Mutating a nanobody against a bacterial acylphosphatase

The starting design was a 122-residue nanobody set against a helix and a neighbouring strand of an acylphosphatase from Lactobacillales. Nothing was tested at the bench: every structure and every effect on binding here came from computation.

Target sequence: MRKKLVFHGKLSEGGVKYVAQRYAMQFHLTGVSSRGPEGTVVAEVQGNEDAIDQFKKKMAAGNQFFSVDKIDEETIPEIDEKMFRIG

Starting nanobody: QVQLVESGGGSVQAGGSLRLSCAASGSIFRIDQMGWYRQAPGKQRELVAAINDNGGTNYADFVKGRFTISRDNAKNTVYLQMNSLKPEDTAVYYCKAFVIESSSSYRLIAYWGQGTQVTVSS

Computed backbone of the complex, before any changes:
Amino acid sequence: MRKKLVFHGKLSEGGVKYVAQRYAMQFHLTGVSSRGPEGTVVAEVQGNEDAIDQFKKKMAAGNQFFSVDKIDEETIPEIDEKMFRIG
Amino acid sequence: QVQLVESGGGSVQAGGSLRLSCAASGSIFRIDQMGWYRQAPGKQRELVAAINDNGGTNYADFVKGRFTISRDNAKNTVYLQMNSLKPEDTAVYYCKAFVIESSSSYRLIAYWGQGTQVTVSS
């Protein structure tokens, strides 16, 4: 399964894309994280559905450097890839 | 369309305990993650603890077993039991819930309570 997640909130501090990469690696997900429009962070995540849910919930909690106020999600076609990269 | 109401804050001496409660009401199909965040004067709001709809928990490092988050899904209520309180725990504590408002929605929207003051004196 592959999903596009758009995170909205206080995301301007550096490192949110790398936090997404770290969580994706923890849950064995492939994909990409990048800055989106209007201060969003966009993550495409691919792997097991339960692992994608765990990734989403970990991001939703935030940390001392960022917070998440809204998450949009969309199921998208899978691609052949082997890693989670920074876009 | 969703309200979160915190209660249970107040003043205690160091080493004391408080129990915070937060009830959600309104247009709710399902509540996903609920959590407690805090903001001390001059600091940014930070996660204290979060609890998922399946009961999984996530605690900030500074909690170190002193606080316990729990939820009662029948009452749409989240709790924070705070033990061994320290002066550095003094802050406004905010409840947060990610809500799905309709069975046809794939969007989670965060709602915040108004905050409850916790003051720990030495």

Residues are numbered sequentially along each chain, not by an antibody scheme. On the helix, the nanobody's Asp32 (CDR1) and Asp53 (CDR2) formed salt bridges with the target's Lys57, and its Asn52 rested against the same lysine. Gln33 and the framework residue Tyr37 hydrogen bonded to the target's backbone nearby. CDR3 ran along the strand, pairing backbone to backbone with the target's Asp69 and Ile71.

A script chose the mutations, always in the nanobody. Each mutant was built on and compared with the best design so far, called the parent sequence.

The mutant with Lys96→Ser and Ala110→Asn, both in CDR3, was predicted to be a far weaker hit than the parent sequence. Lys96 had hydrogen bonded to the backbone of the target's Val68, while Ala110 had lain against the target's Asp69 and paired with its backbone. The mutant could not be placed reliably. Serine may have been too short or asparagine too bulky, but their effects could not be separated.

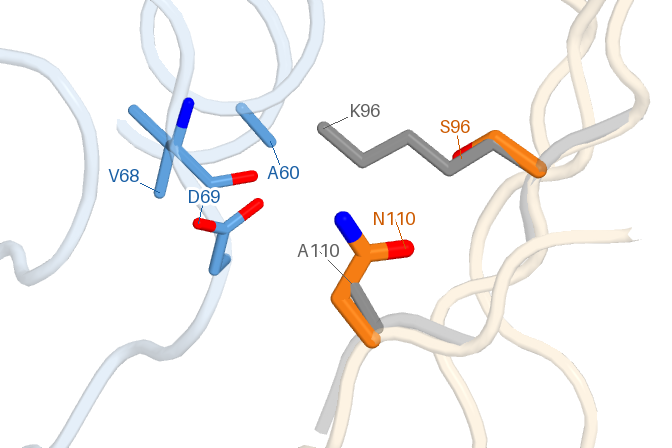
Lys96→Ser and Ala110→Asn overlaid on the parent's pose near the target's Ala60, Val68 and Asp69, with old side chains gray, new ones orange and target residues blue. Throughout, dashed lines are the polar contacts of just the one model drawn; the discussion ignores those that don't recur across predictions.

With Phe98→Met and Leu108→Arg in CDR3, predicted affinity fell. Phe98 had covered a greasy patch formed by the target's Ala60, Val68 and Ile71, and Leu108 had touched the target's Lys56 while pairing with the backbone of Ile71. No dependable binding mode emerged. An arginine beside Lys56 could be repelled, though the methionine might also have contributed.

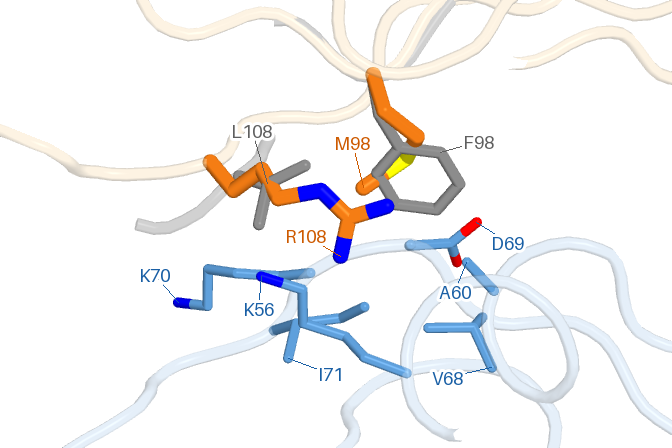
Phe98→Met and Leu108→Arg overlaid on the parent's pose near the target's Lys56, Ala60, Val68 and Ile71.

When the nanobody took Phe98→Tyr and Arg107→His, its complex was expected to form far less readily. Arg107, in CDR3, had leaned on the target's Lys70 and formed a salt bridge with its Asp72. Shorter and mostly neutral, histidine would struggle to replace that bridge, but with two changes and an uncertain structure the cause stayed open.

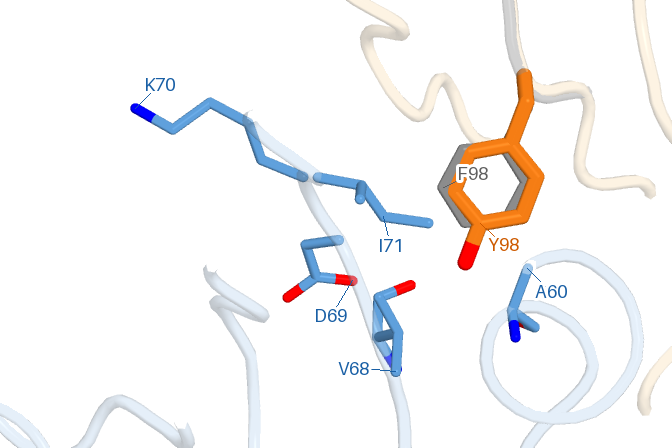
Phe98→Tyr overlaid on the parent's pose near the target's Ala60, Val68 and Ile71.

For the Gln33→Val mutant, modelled binding deteriorated sharply. This CDR1 glutamine had touched the target's Ala61 and hydrogen bonded to the backbone of Lys57 and Ala61. Valine's side chain cannot make such bonds, which may explain why the mutant found no convincing position on the target.

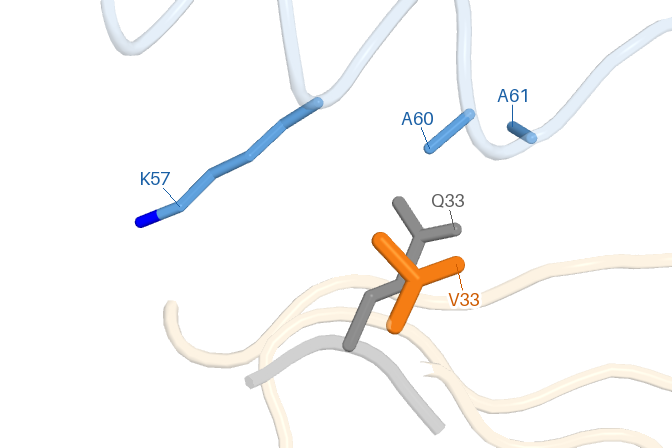
Gln33→Val beside the target's Lys57, Ala60 and Ala61.

Phe98→Tyr on its own gave a far weaker predicted hit than the parent sequence. The packing against the target's Ala60, Val68 and Ile71 gave way to an unreliable model. Tyrosine adds only a hydroxyl, so the patch probably lacked either room or a polar partner for it. This mutation alone could account for the earlier loss alongside Arg107→His.

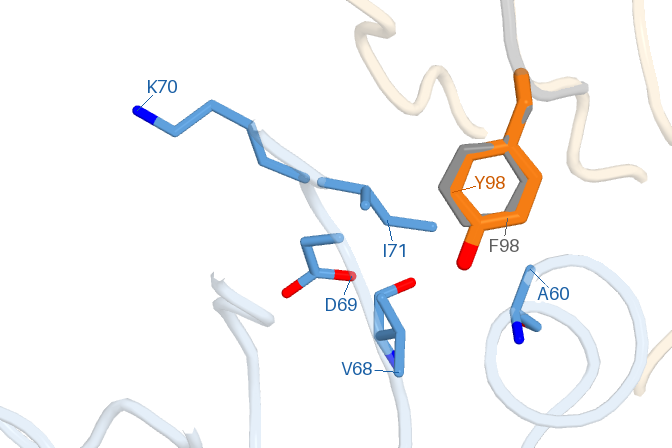
Phe98→Tyr overlaid on the parent's pose beside the target's Ala60, Val68 and Ile71.

As a result of Asn54→Asp in CDR2, computed affinity rose. Neither side chain held a lasting contact with the target, so the contacts did not explain the gain. Long-range attraction to the lysine-rich helix was one possibility. This mutant became the parent sequence.

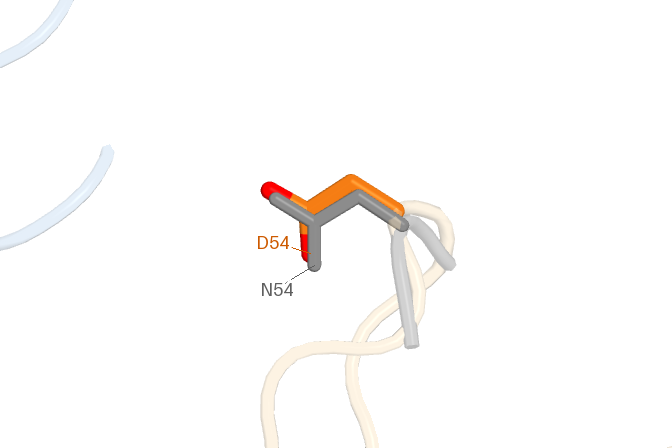
Asn54→Asp, with no target residue near enough to be drawn.

With Gln33→Glu and Lys96→Asn, the complex was predicted to form much less readily, and its arrangement was uncertain. Both original residues had hydrogen bonded to the target's backbone, at Lys57 and Ala61 for the glutamine and at Val68 for the lysine. Charged glutamate cannot donate a hydrogen bond and asparagine lacks lysine's reach, so either could have been responsible.

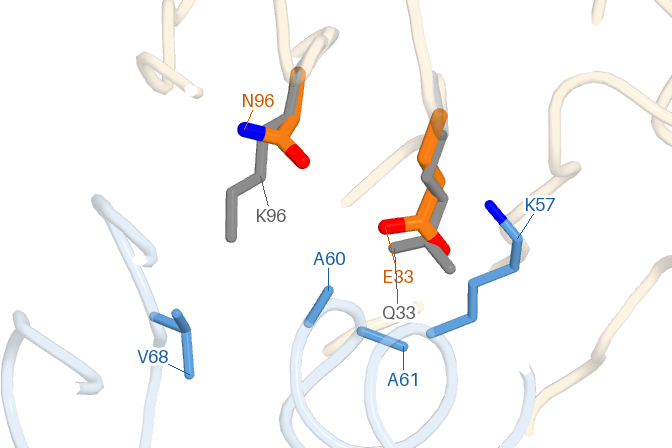
Gln33→Glu and Lys96→Asn overlaid on the parent's pose near the target's Lys57, Ala61 and Val68.

For the mutant carrying Asp32→Gln and Phe98→Trp, binding was expected to deteriorate greatly. The first mutation removed the charge that had paired with the target's Lys57, and the second put a larger ring on the patch around its Val68. Crowding would fit the tyrosine result, although no trustworthy structure was available to support that reading.

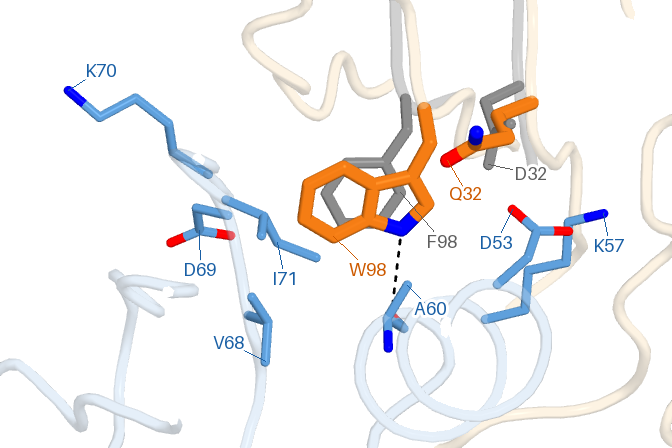
Asp32→Gln and Phe98→Trp near the target's Lys57, Ala60, Val68 and Ile71.

The nanobody with Gln33→Leu and Ile109→Gln was computed to be a much weaker hit than the parent sequence. Ile109, in CDR3, had rested on the target's Lys70, and the mutant's placement was unclear. Like valine, leucine at position 33 offered no side-chain hydrogen bonds to the helix, a plausible cause that this pair could not isolate.

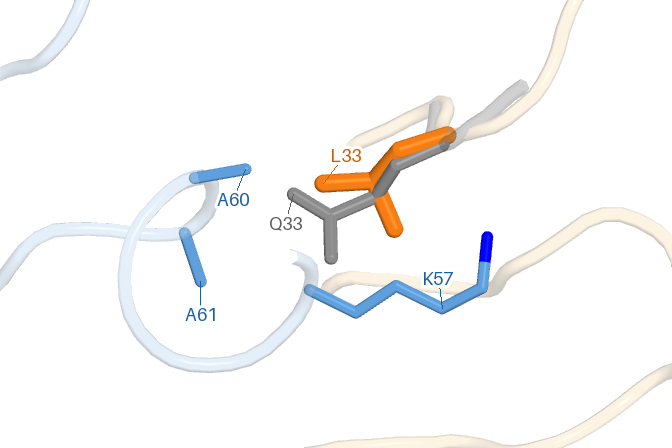
Gln33→Leu overlaid on the parent's pose beside the target's Lys57, Ala60 and Ala61.

Following Tyr106→Ser in CDR3, predicted affinity increased. The tyrosine had lain against the target's Glu73, whereas serine only grazed Ile71 and Glu73. Reduced contact did not explain the gain, though a smaller residue may have let the loop settle more comfortably. The mutation joined Asp54 in the parent sequence.

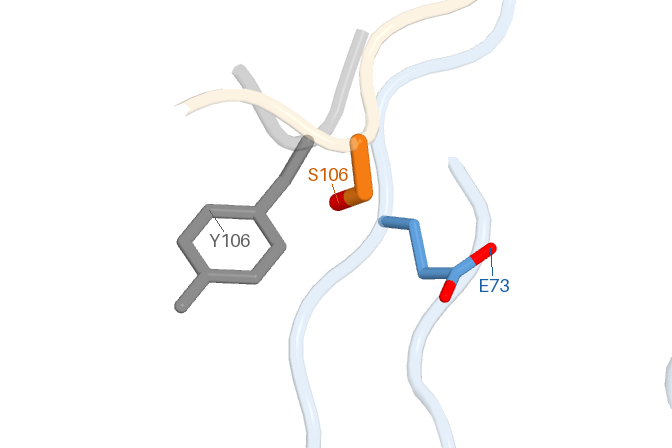
Tyr106→Ser next to the target's Glu73.

Once the nanobody carried Asp32→Pro and Leu108→Trp, its complex was expected to form far more readily. Leucine had touched the target's Lys56 and Ile71. Tryptophan kept those contacts and the backbone pairing with Ile71, and also reached Lys57 and Ala60. Its broad ring probably suited the greasy stems of the lysines and the hydrophobic residues beside them. Proline gave up the salt bridge and only brushed Lys57.

Elsewhere, the nanobody's Asp54 gained a hydrogen bond to the target's Gln54, and Gln33 settled onto Ala60. The nanobody's Ile109 eased off Lys70, and its Arg30 came near the like-charged Lys57. Neither mutation could take sole credit, and both entered the parent sequence.

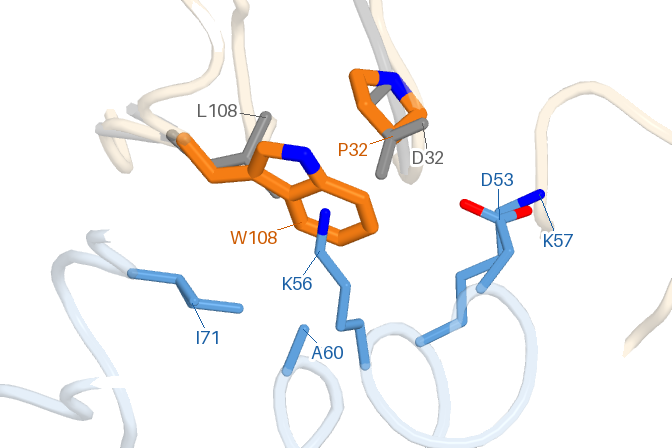
Asp32→Pro and Leu108→Trp among the target's Lys56, Lys57, Ala60 and Ile71.

For the Lys96→Asp mutant, predicted binding deteriorated severely, and no credible complex was found. Lysine had hydrogen bonded to the backbone of the target's Val68. Aspartate is short, cannot donate that bond and would bring negative charge near the target's Asp69. Together with the serine and asparagine mutants, this suggested a need for a long hydrogen bond donor.

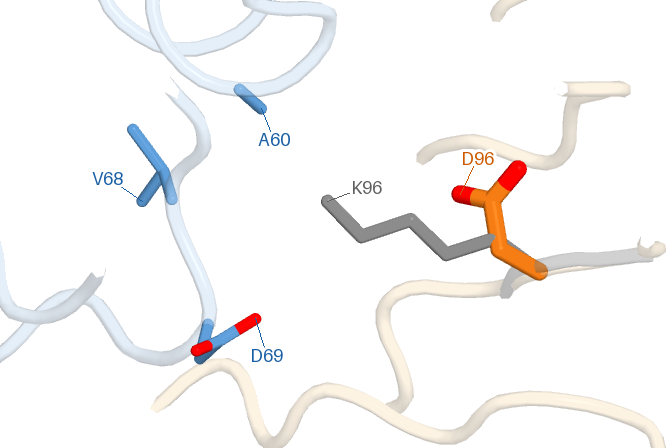
Lys96→Asp overlaid on the parent's pose near the target's Ala60, Val68 and Asp69.

The mutant with Phe98→Pro was predicted to be a comparable hit to the parent sequence. Phenylalanine had by now been resting on the target's Ala60, Val68 and Asp69, while proline merely skimmed Ala60. Gln33 also lost its packing on Ala60, but other nanobody residues may have compensated: Arg30 formed a salt bridge with the target's Asp53, Pro32 settled against Lys57, and Lys96 bonded to the backbone of Ala60. An aromatic ring was apparently dispensable in this background, though the parent sequence kept Phe98.

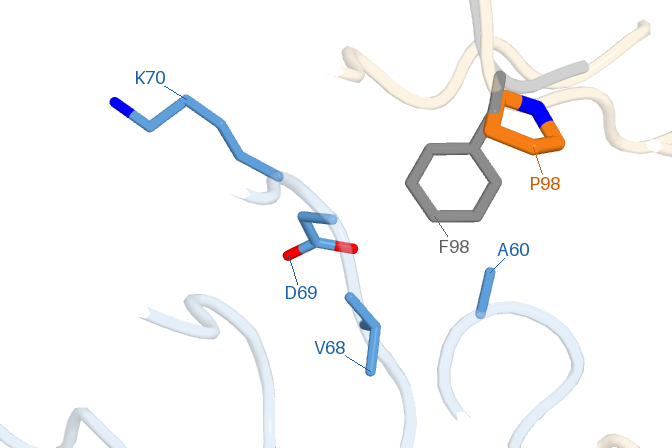
Phe98→Pro beside the target's Ala60, Val68 and Asp69.

As a result of the reversions Ser106→Tyr and Trp108→Leu, modelled affinity dropped steeply. Serine had been resting on the target's Glu73, and tyrosine made a backbone hydrogen bond there instead. Ile109 also regained its contact with Lys70. Leucine, however, held only Ile71, giving up Lys56, Lys57 and Ala60. That pointed to the value of tryptophan's reach, although position 106 had changed too.

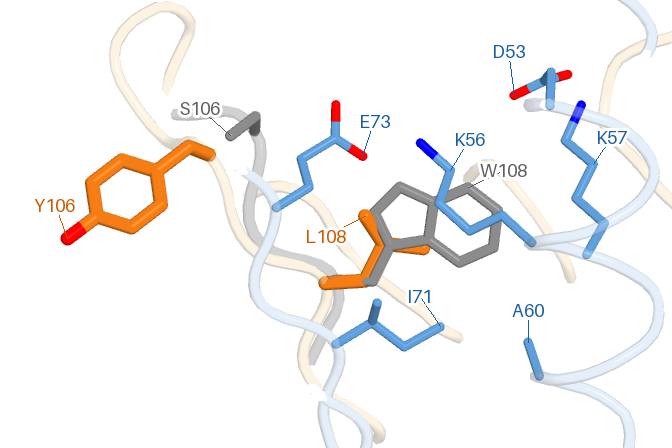
Ser106→Tyr and Trp108→Leu near the target's Lys56, Lys57, Ala60, Ile71 and Glu73.

With Ile109→Thr, the complex was expected to form about as readily as before. Isoleucine had only faint contact with the target's Asp69 and Lys70, and threonine just grazed Asp69. There was probably little to lose, and the parent sequence stayed as it was.

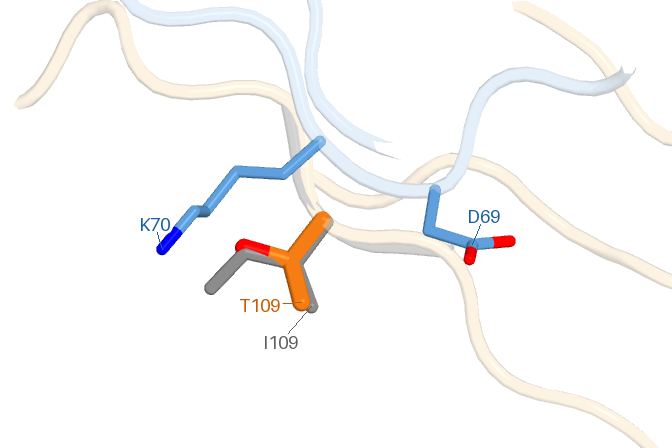
Ile109→Thr beside the target's Asp69 and Lys70.

For the mutant with Asp54→Glu and Arg107→Glu, computed binding deteriorated heavily. Glu54 lost the hydrogen bond to the target's Gln54 and only brushed Gln54 and Lys57. Glu107 formed a salt bridge with the target's Lys70 but faced the like-charged Asp72, arginine's former partner. The nanobody's Arg30 gained a bridge to the target's Asp53, while Gln33 lost its bond to Ala61. The new bridges apparently did not cover the losses, and neither mutation could be singled out.

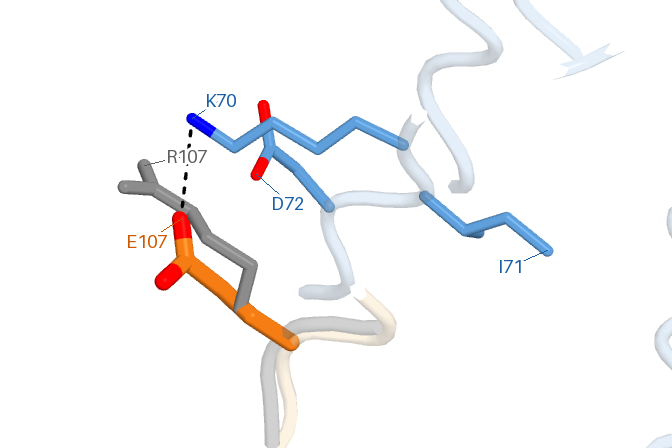
Arg107→Glu beside the target's Lys70, Ile71 and Asp72.

The best design overall carried Asp32→Pro, Asn54→Asp, Tyr106→Ser and Leu108→Trp. It was predicted to bind far better than the start, with a confidently modelled interface.

Final nanobody: QVQLVESGGGSVQAGGSLRLSCAASGSIFRIPQMGWYRQAPGKQRELVAAINDDGGTNYADFVKGRFTISRDNAKNTVYLQMNSLKPEDTAVYYCKAFVIESSSSSRWIAYWGQGTQVTVSS

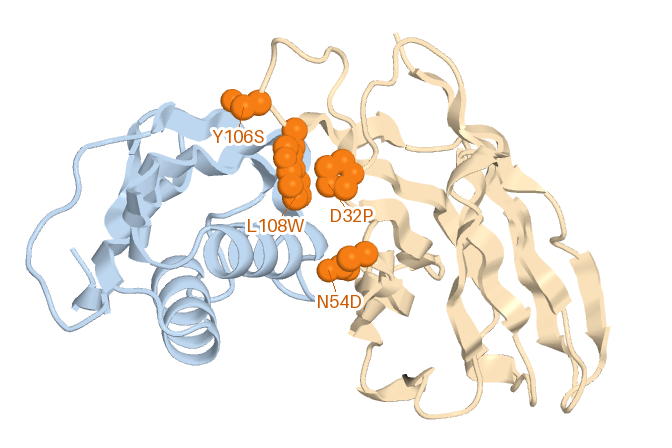
The whole final complex, with the target pale blue, the nanobody pale orange and the side chains that differ from the start as orange spheres.

For this target, the predictions favored long hydrogen bond donors aimed at its backbone: the nanobody's Gln33 at Lys57 and Ala61, and Lys96 at Val68. They favored a design with CDR3 paired to the strand through positions 108 and 110, and a broad tryptophan at 108, alongside Pro32, spanning helix and strand. The best design also had a small serine at 106, Arg107 facing the target's Asp72, and aspartates at 53 and 54 facing its Lys57 and Gln54, with Tyr37 and Asn52 supporting the grip on the helix.

Position 98 accepted phenylalanine or, in the improved background, proline, and position 109 tolerated threonine. The predictions argued against rings larger than phenylalanine at 98, hydrophobic residues at 33, short or acidic residues at 96 and, less certainly, a negative charge at 107.